Rrf2 family transcriptional regulator: which side chains suit its helical binding surface?

The target is a bacterial Rrf2 family transcriptional regulator, and the sequence shown may be only one domain of it. The binder is a nanobody, a single antibody domain that reaches its target mainly through three loops, CDR1, CDR2 and CDR3. The surface it covers is mostly helical. It mixes greasy side chains, an exposed tryptophan, several positive charges and one useful negative charge, with short loops at the edges.

Target sequence: MKLAAQVRYGIRILLDLSMHQSRGMVQMGDIASRQNISLKYLEQLIKPIKNAGFVTSKRGPKGGHSLAKSPNKITLAQIIRAFEKKNTPVNILEDTSNYTEHQDSLIWEAWNEAIEAFYNKLEKITLADLSMETTKRIWKNSDLLVFM

Starting nanobody: QVQLVESGGGLVQAGGSLRLSCAASGRTGDIFSVGWFRQAPGKEREFVAAIIWADDRTYYADSVKGRFTISRDNAKNTVYLQMNSLKPEDTAVYYCAAIAFTTSPSSGRPYTIYWGQGTQVTVSS

Residues are numbered sequentially along each chain, not by an antibody scheme. In the starting model, binder D30 (CDR1) forms a salt bridge with target R23, and binder R57 (CDR2) forms one with target D129. Binder S33 (CDR1) hydrogen-bonds to target W139, binder Y59 (CDR2) lies against M132 and K136, and binder F101 (CDR3) covers M19 and H20.

Every structure and every outcome described here is computed, not measured, so whether any of these designs really binds is unknown. Each variant is compared with the incumbent, the best design up to that point.

What do F101W + P110K do, both in CDR3? F101 covers the target's M19 and H20, while P110 rests on L145.
Result: The variant is computed to be favorable, and both changes are carried forward. W101 keeps M19 and H20 and adds a side-chain hydrogen bond to the backbone of M19. K110 gives up L145 for a slight touch on V146. A likely reason is that tryptophan stays aromatic while adding a polar N-H, though the two changes are not separated.

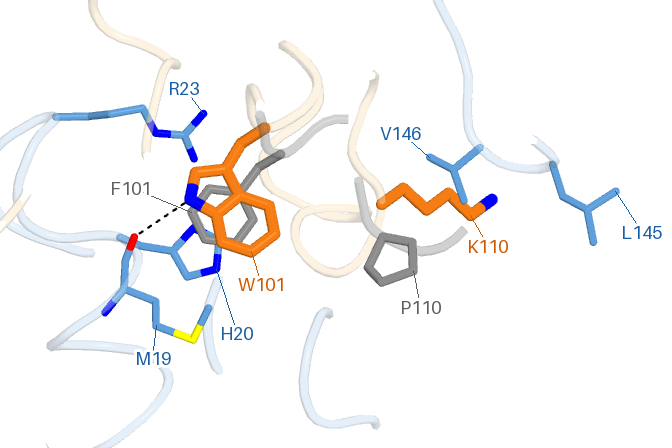
F101W + P110K near target residues M19, H20, R23, L145 and V146, with the old side chains gray, the new ones orange and the target's residues blue. Each close-up shows one of several predicted models, with close polar atoms joined by dashes; some don't hold up in repeat predictions, and the text doesn't count them.

What follows from Y59I + P105D, one in CDR2 and one in CDR3? Y59 sits on the target's M132 and K136; P105 lies at the edge, near D30 and R34.
Result: This one is computed to be unfavorable, and the incumbent stays. I59 still reaches M132 and K136, D105 makes only slight contact with S33 and R34, and the backbone of binder I31 gains a hydrogen bond to S22. These contacts do not explain the loss.

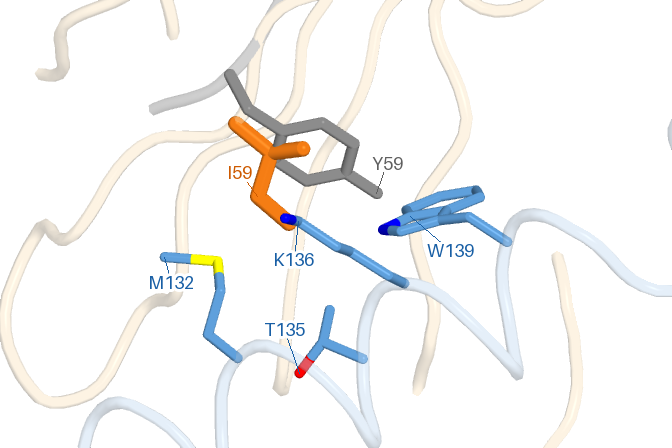
Y59I beside target residues M132, T135, K136 and W139.

How does the incumbent respond to A54L + R57L + Y111V? The first two are in CDR2, the third in CDR3. R57 pairs with the target's D129, Y111 lies on I138, and A54 just reaches S18.
Result: The variant is computed to be strongly unfavorable and is dropped. The model gives no reliable placement, so no new contacts can be read. Leucine has no charge to offer D129, which probably contributes, but three changes arrive together.

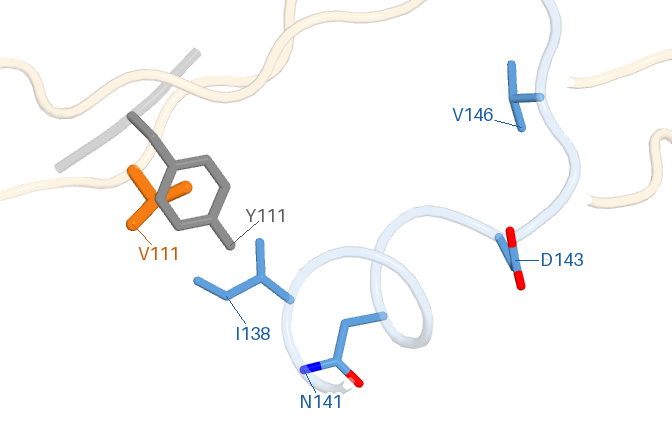
Y111V beside target residues I138, N141, D143 and V146.

What about A97I + G108L + Y111N, all in CDR3? A97 rests on the target's W139, Y111 on I138, and G108 lies near H20 and R34.
Result: It is computed to be strongly unfavorable, again without a dependable bound arrangement. Asparagine lacks tyrosine's aromatic ring, which may cost contact with I138. The incumbent is unchanged.

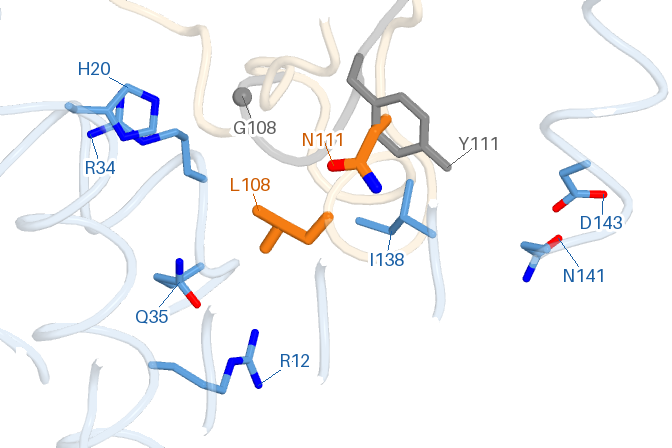
Y111N and G108L near target residues R12, H20, R34, Q35, I138, N141 and D143.

Can S33N + A50I + S106A be accommodated, with one change in each CDR? S33 hydrogen-bonds to the target's W139, A50 lies against the same tryptophan, and S106 sits near the target's own S33.
Result: Computed to be strongly unfavorable, the variant is set aside with its binding position unresolved. Isoleucine is bulkier than alanine and may crowd W139, although the separate effects are unknown.

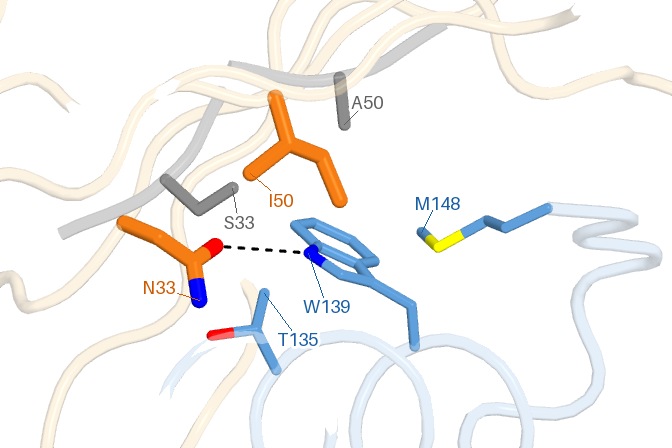
S33N and A50I near target residues T135, W139 and M148.

What do F32H + G35L do in CDR1? F32 covers the target's M19, T135 and I138, and G35 lies close to W139.
Result: The pair is computed to be strongly unfavorable, and the incumbent stands. No trustworthy contacts emerge for H32 or L35. Histidine is more polar than phenylalanine, so it is probably a poorer match for M19 and I138.

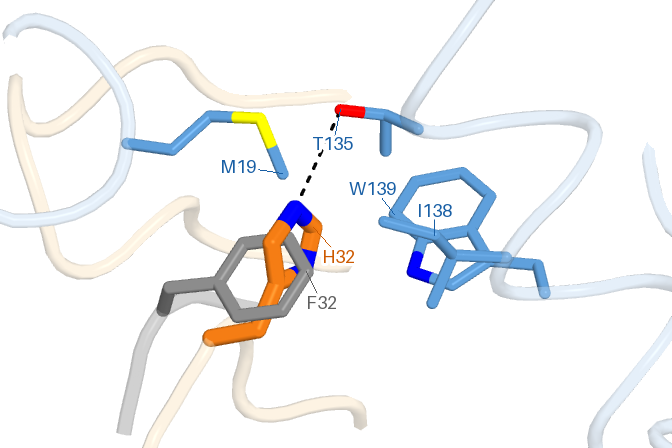
F32H near target residues M19, T135, I138 and W139.

And G35Y + T58A + P105N, spread over CDR1, CDR2 and CDR3? G35 is close to the target's W139, T58 brushes M132, and P105 lies near D30 and R34.
Result: This variant is computed to be strongly unfavorable, and none of it is kept. The complex is not placed with confidence. Tyrosine is far larger than glycine, so crowding near W139 is a reasonable inference.

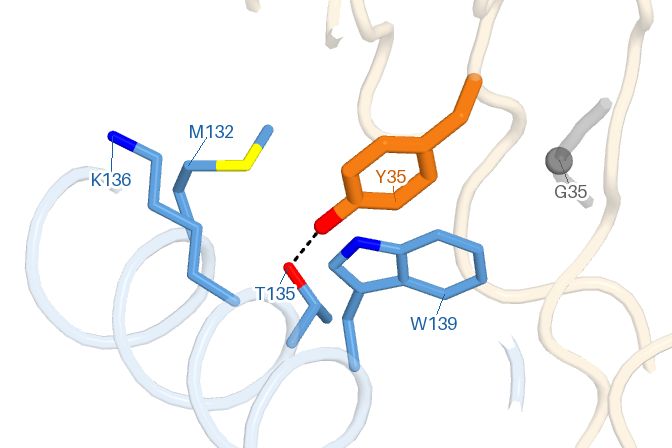
G35Y near target residues M132, T135, K136 and W139.

How do Y59R + R109W fare, in CDR2 and CDR3? Y59 lies on the target's M132 and K136. R109 hydrogen-bonds to Q35 but also sits near the like-charged R12.
Result: The answer is computed to be strongly unfavorable, with no settled pose, and the incumbent remains. Arginine at 59 would bring a positive charge towards K136, a plausible source of repulsion.

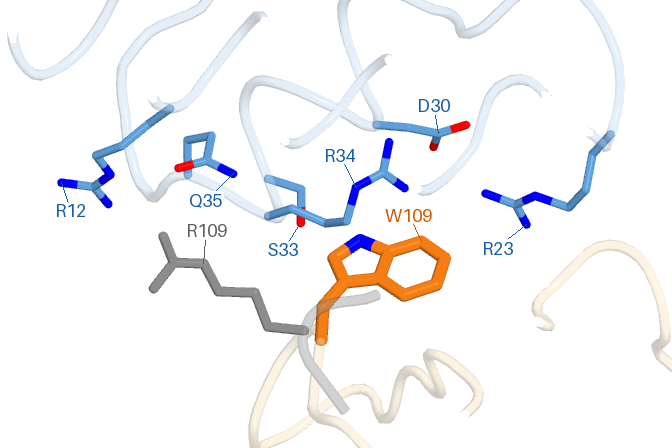
R109W near target residues R12, R23, D30, S33, R34 and Q35.

What happens with S33G + A54S + S106T, again one change per CDR? S33 hydrogen-bonds to the target's W139, A54 just reaches S18, and S106 is near the target's S33.
Result: The variant is computed to be strongly unfavorable, and its new contacts cannot be read. The incumbent holds. Glycine has no side chain with which to bond to W139, a likely part of the loss.

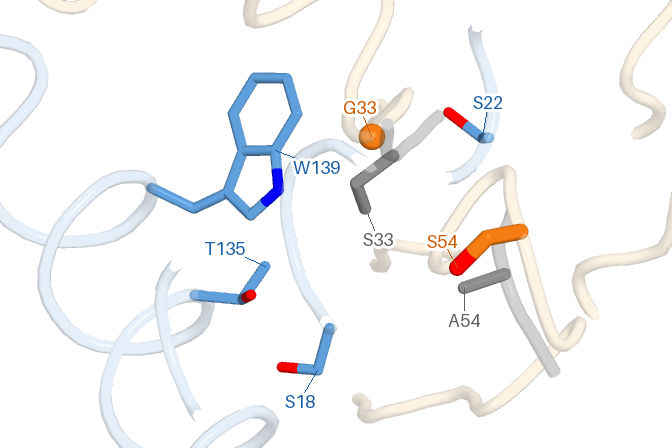
S33G and A54S near target residues S18, S22, T135 and W139.

What do S33E + A54S + D55F do, the first in CDR1 and the others in CDR2? S33 bonds to the target's W139, while A54 and D55 make only slight contact with S18 and A128.
Result: Together they are computed to be favorable, and all three are carried forward. E33 hydrogen-bonds to both T135 and W139. F55 covers P71 and A128, and its backbone bonds to N72. S54 merely touches S22. The longer E33 side chain probably helps it reach T135, but credit cannot be divided among the three.

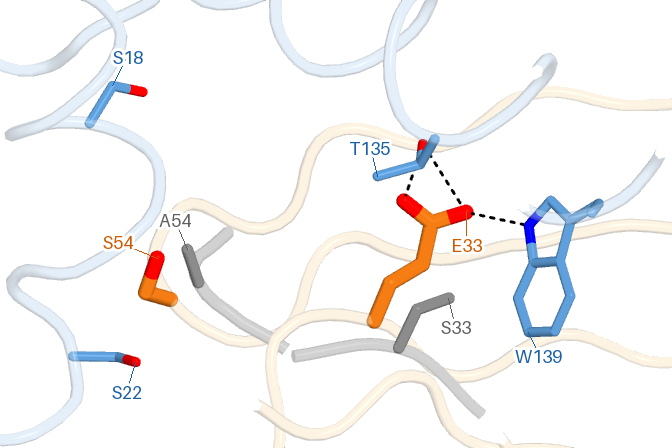
S33E and A54S near target residues S18, S22, T135 and W139.

What follows from D30E + R57N + A98F, in CDR1, CDR2 and CDR3? D30 has a salt bridge with the target's R23, R57 has one with D129, and A98 is near W139.
Result: The variant is computed to be strongly unfavorable, so the incumbent is retained. The binder shifts. E30 bonds to H20 and to the backbone of Q21, N57 turns to S70 and N72, and F98 finds no lasting contact. Asparagine is uncharged, so the lost pairing with D129 is a probable cost.

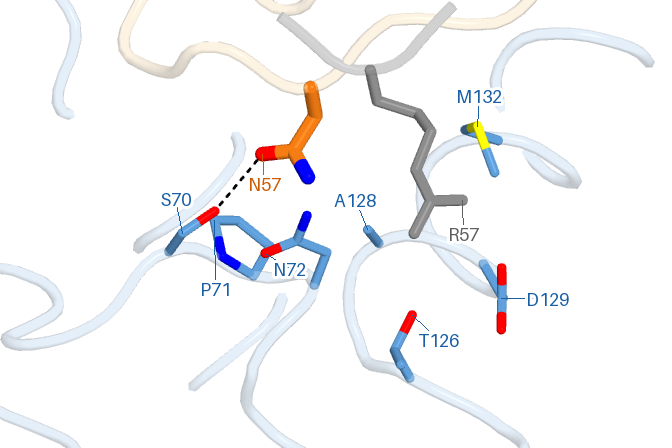
R57N near target residues S70, P71, N72, T126, A128, D129 and M132.

Does the surface accept F55W + Y111G, in CDR2 and CDR3? F55 covers the target's P71 and A128, and Y111 lies on I138.
Result: This pair is computed to be strongly unfavorable and goes no further. W55 moves to S18 and P71, G111 only grazes L145, and binder I52 loses M132 and S131. Glycine has no side chain to cover I138, which may matter, though W55 could share the blame.

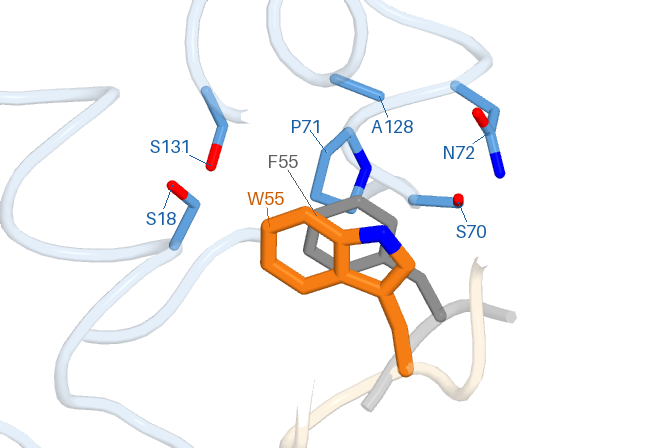
F55W near target residues S18, S70, P71, N72, A128 and S131.

What do F32V + W53L + G108P do, one in each CDR? F32 lies on the target's M19 and T135, while W53 and G108 have no steady contact.
Result: They are computed to be favorable, and all three are carried forward. The binder shifts: V32 covers M19 and H20, L53 brushes S22, and P108 still touches nothing steadily. S54 now bonds to the backbone of S18, and F55 adds S131, but D30 loses its salt bridge with R23. With gains and losses mixed, the contacts do not settle the cause.

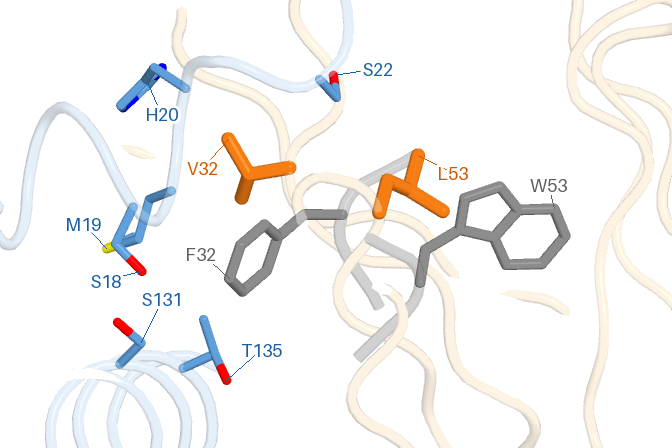
F32V and W53L near target residues S18, M19, H20, S22, S131 and T135.

What about G29S + T58A, in CDR1 and CDR2? G29 only brushes the target's R23, and T58 has no steady contact.
Result: The variant is computed to be neither favorable nor unfavorable, and the incumbent stays. Both positions behave as before, which fits their small role at the interface.

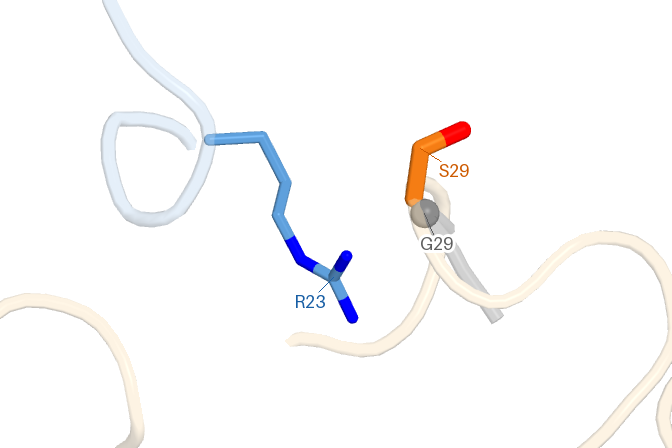
G29S beside target residue R23.

How do T28S + F55Y + Y111F behave, one in each CDR? T28 hydrogen-bonds to the target's R23, F55 covers P71, A128 and S131, and Y111 lies on M19, H20 and I138 while bonding to H20.
Result: The set is computed to be strongly unfavorable and is not kept. S28 loses R23. Y55 gains a hydrogen bond to S131, yet F111 leaves M19 and H20 for V146 and M148. Phenylalanine lacks tyrosine's hydroxyl, a likely reason the bond to H20 goes.

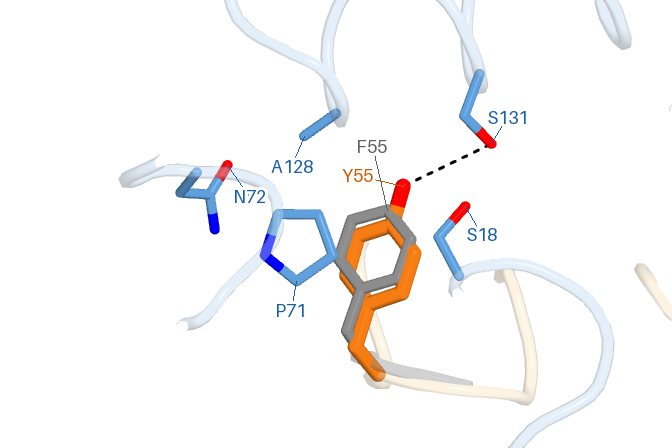
F55Y near target residues S18, P71, N72, A128 and S131.

And G29S + I52L + T102N, again across the three CDRs? G29 brushes the target's R23, I52 rests on M132, and T102 has no steady contact.
Result: It is computed to be about even with the incumbent, which remains in place. L52 moves from M132 to S131, while the other two positions are unchanged. Isoleucine and leucine are similar in size and greasiness, which may explain the tolerance.

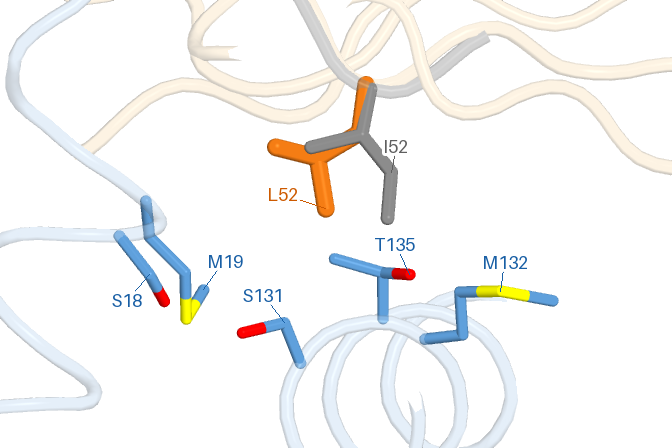
I52L near target residues S18, M19, S131, M132 and T135.

What do E33R + L53T + F55D do, the first in CDR1 and the others in CDR2? E33 bonds to the target's T135 and W139, L53 brushes S22, and F55 covers P71, A128 and S131.
Result: The variant is computed to be strongly unfavorable, with no reliable pose, and the incumbent stays. Aspartate is small and charged, so it probably covers P71 and A128 less well than phenylalanine; reversing the charge at 33 may also count.

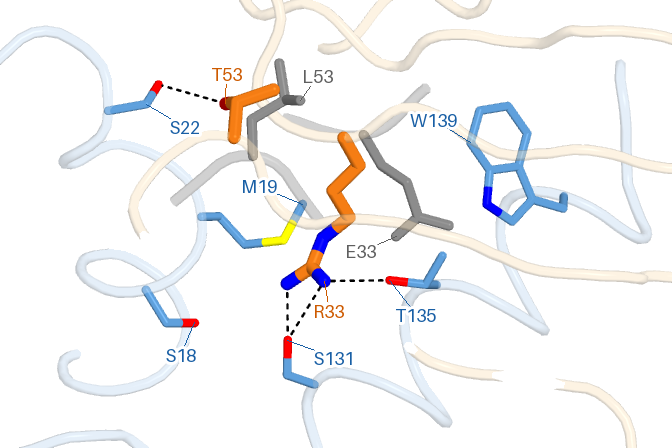
E33R and L53T near target residues S18, M19, S22, S131, T135 and W139.

Finally, what of V32P + Y59P + Y111F, one in each CDR? V32 lies on the target's M19 and H20, Y59 on M132 and K136 with a bond to W139, and Y111 bonds to H20.
Result: This is computed to be strongly unfavorable, and its contacts cannot be read. Proline is rigid and may disturb the loops, but the three changes are not separated.

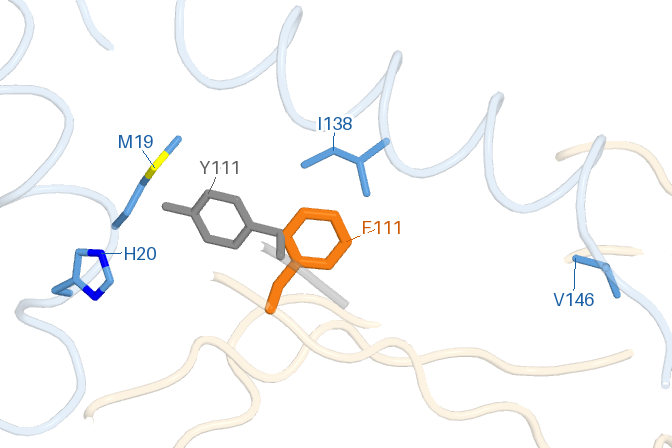
Y111F near target residues M19, H20, I138 and V146.

The overall best is therefore the incumbent carrying F32V, S33E, W53L, A54S, D55F, F101W, G108P and P110K, computed to be strongly favorable against the starting design.

Final nanobody: QVQLVESGGGLVQAGGSLRLSCAASGRTGDIVEVGWFRQAPGKEREFVAAIILSFDRTYYADSVKGRFTISRDNAKNTVYLQMNSLKPEDTAVYYCAAIAWTTSPSSPRKYTIYWGQGTQVTVSS

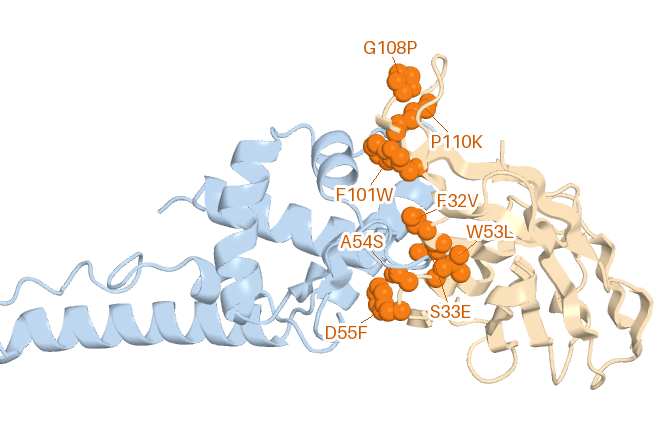
The whole final complex, with the target pale blue, the binder pale orange and the side chains that differ from the start shown as orange spheres.

What does this target want from a binder? The predictions favor a greasy or aromatic cover, pinned by a few polar contacts. At 33, glutamate bonding to T135 and W139 is the best side chain seen; asparagine, glycine and arginine all appear in losing variants. At 55, phenylalanine over P71 and A128 is favored, while variants with tryptophan, tyrosine or aspartate there lose. Arginine at 57, facing D129, is best kept, as is tyrosine at 59 and at 111, since every variant replacing one of them falls behind. At 101, tryptophan suits the M19 and H20 region, and at 32, valine does better than histidine or proline.

The predictions also advise against bulk at 35, near W139, and against a positive charge at 59, near K136. Positions 29 and 52 tolerate the mild changes tried. Nearly all these changes were made in groups, so each lesson about a single position is a lead to test alone, not a settled rule.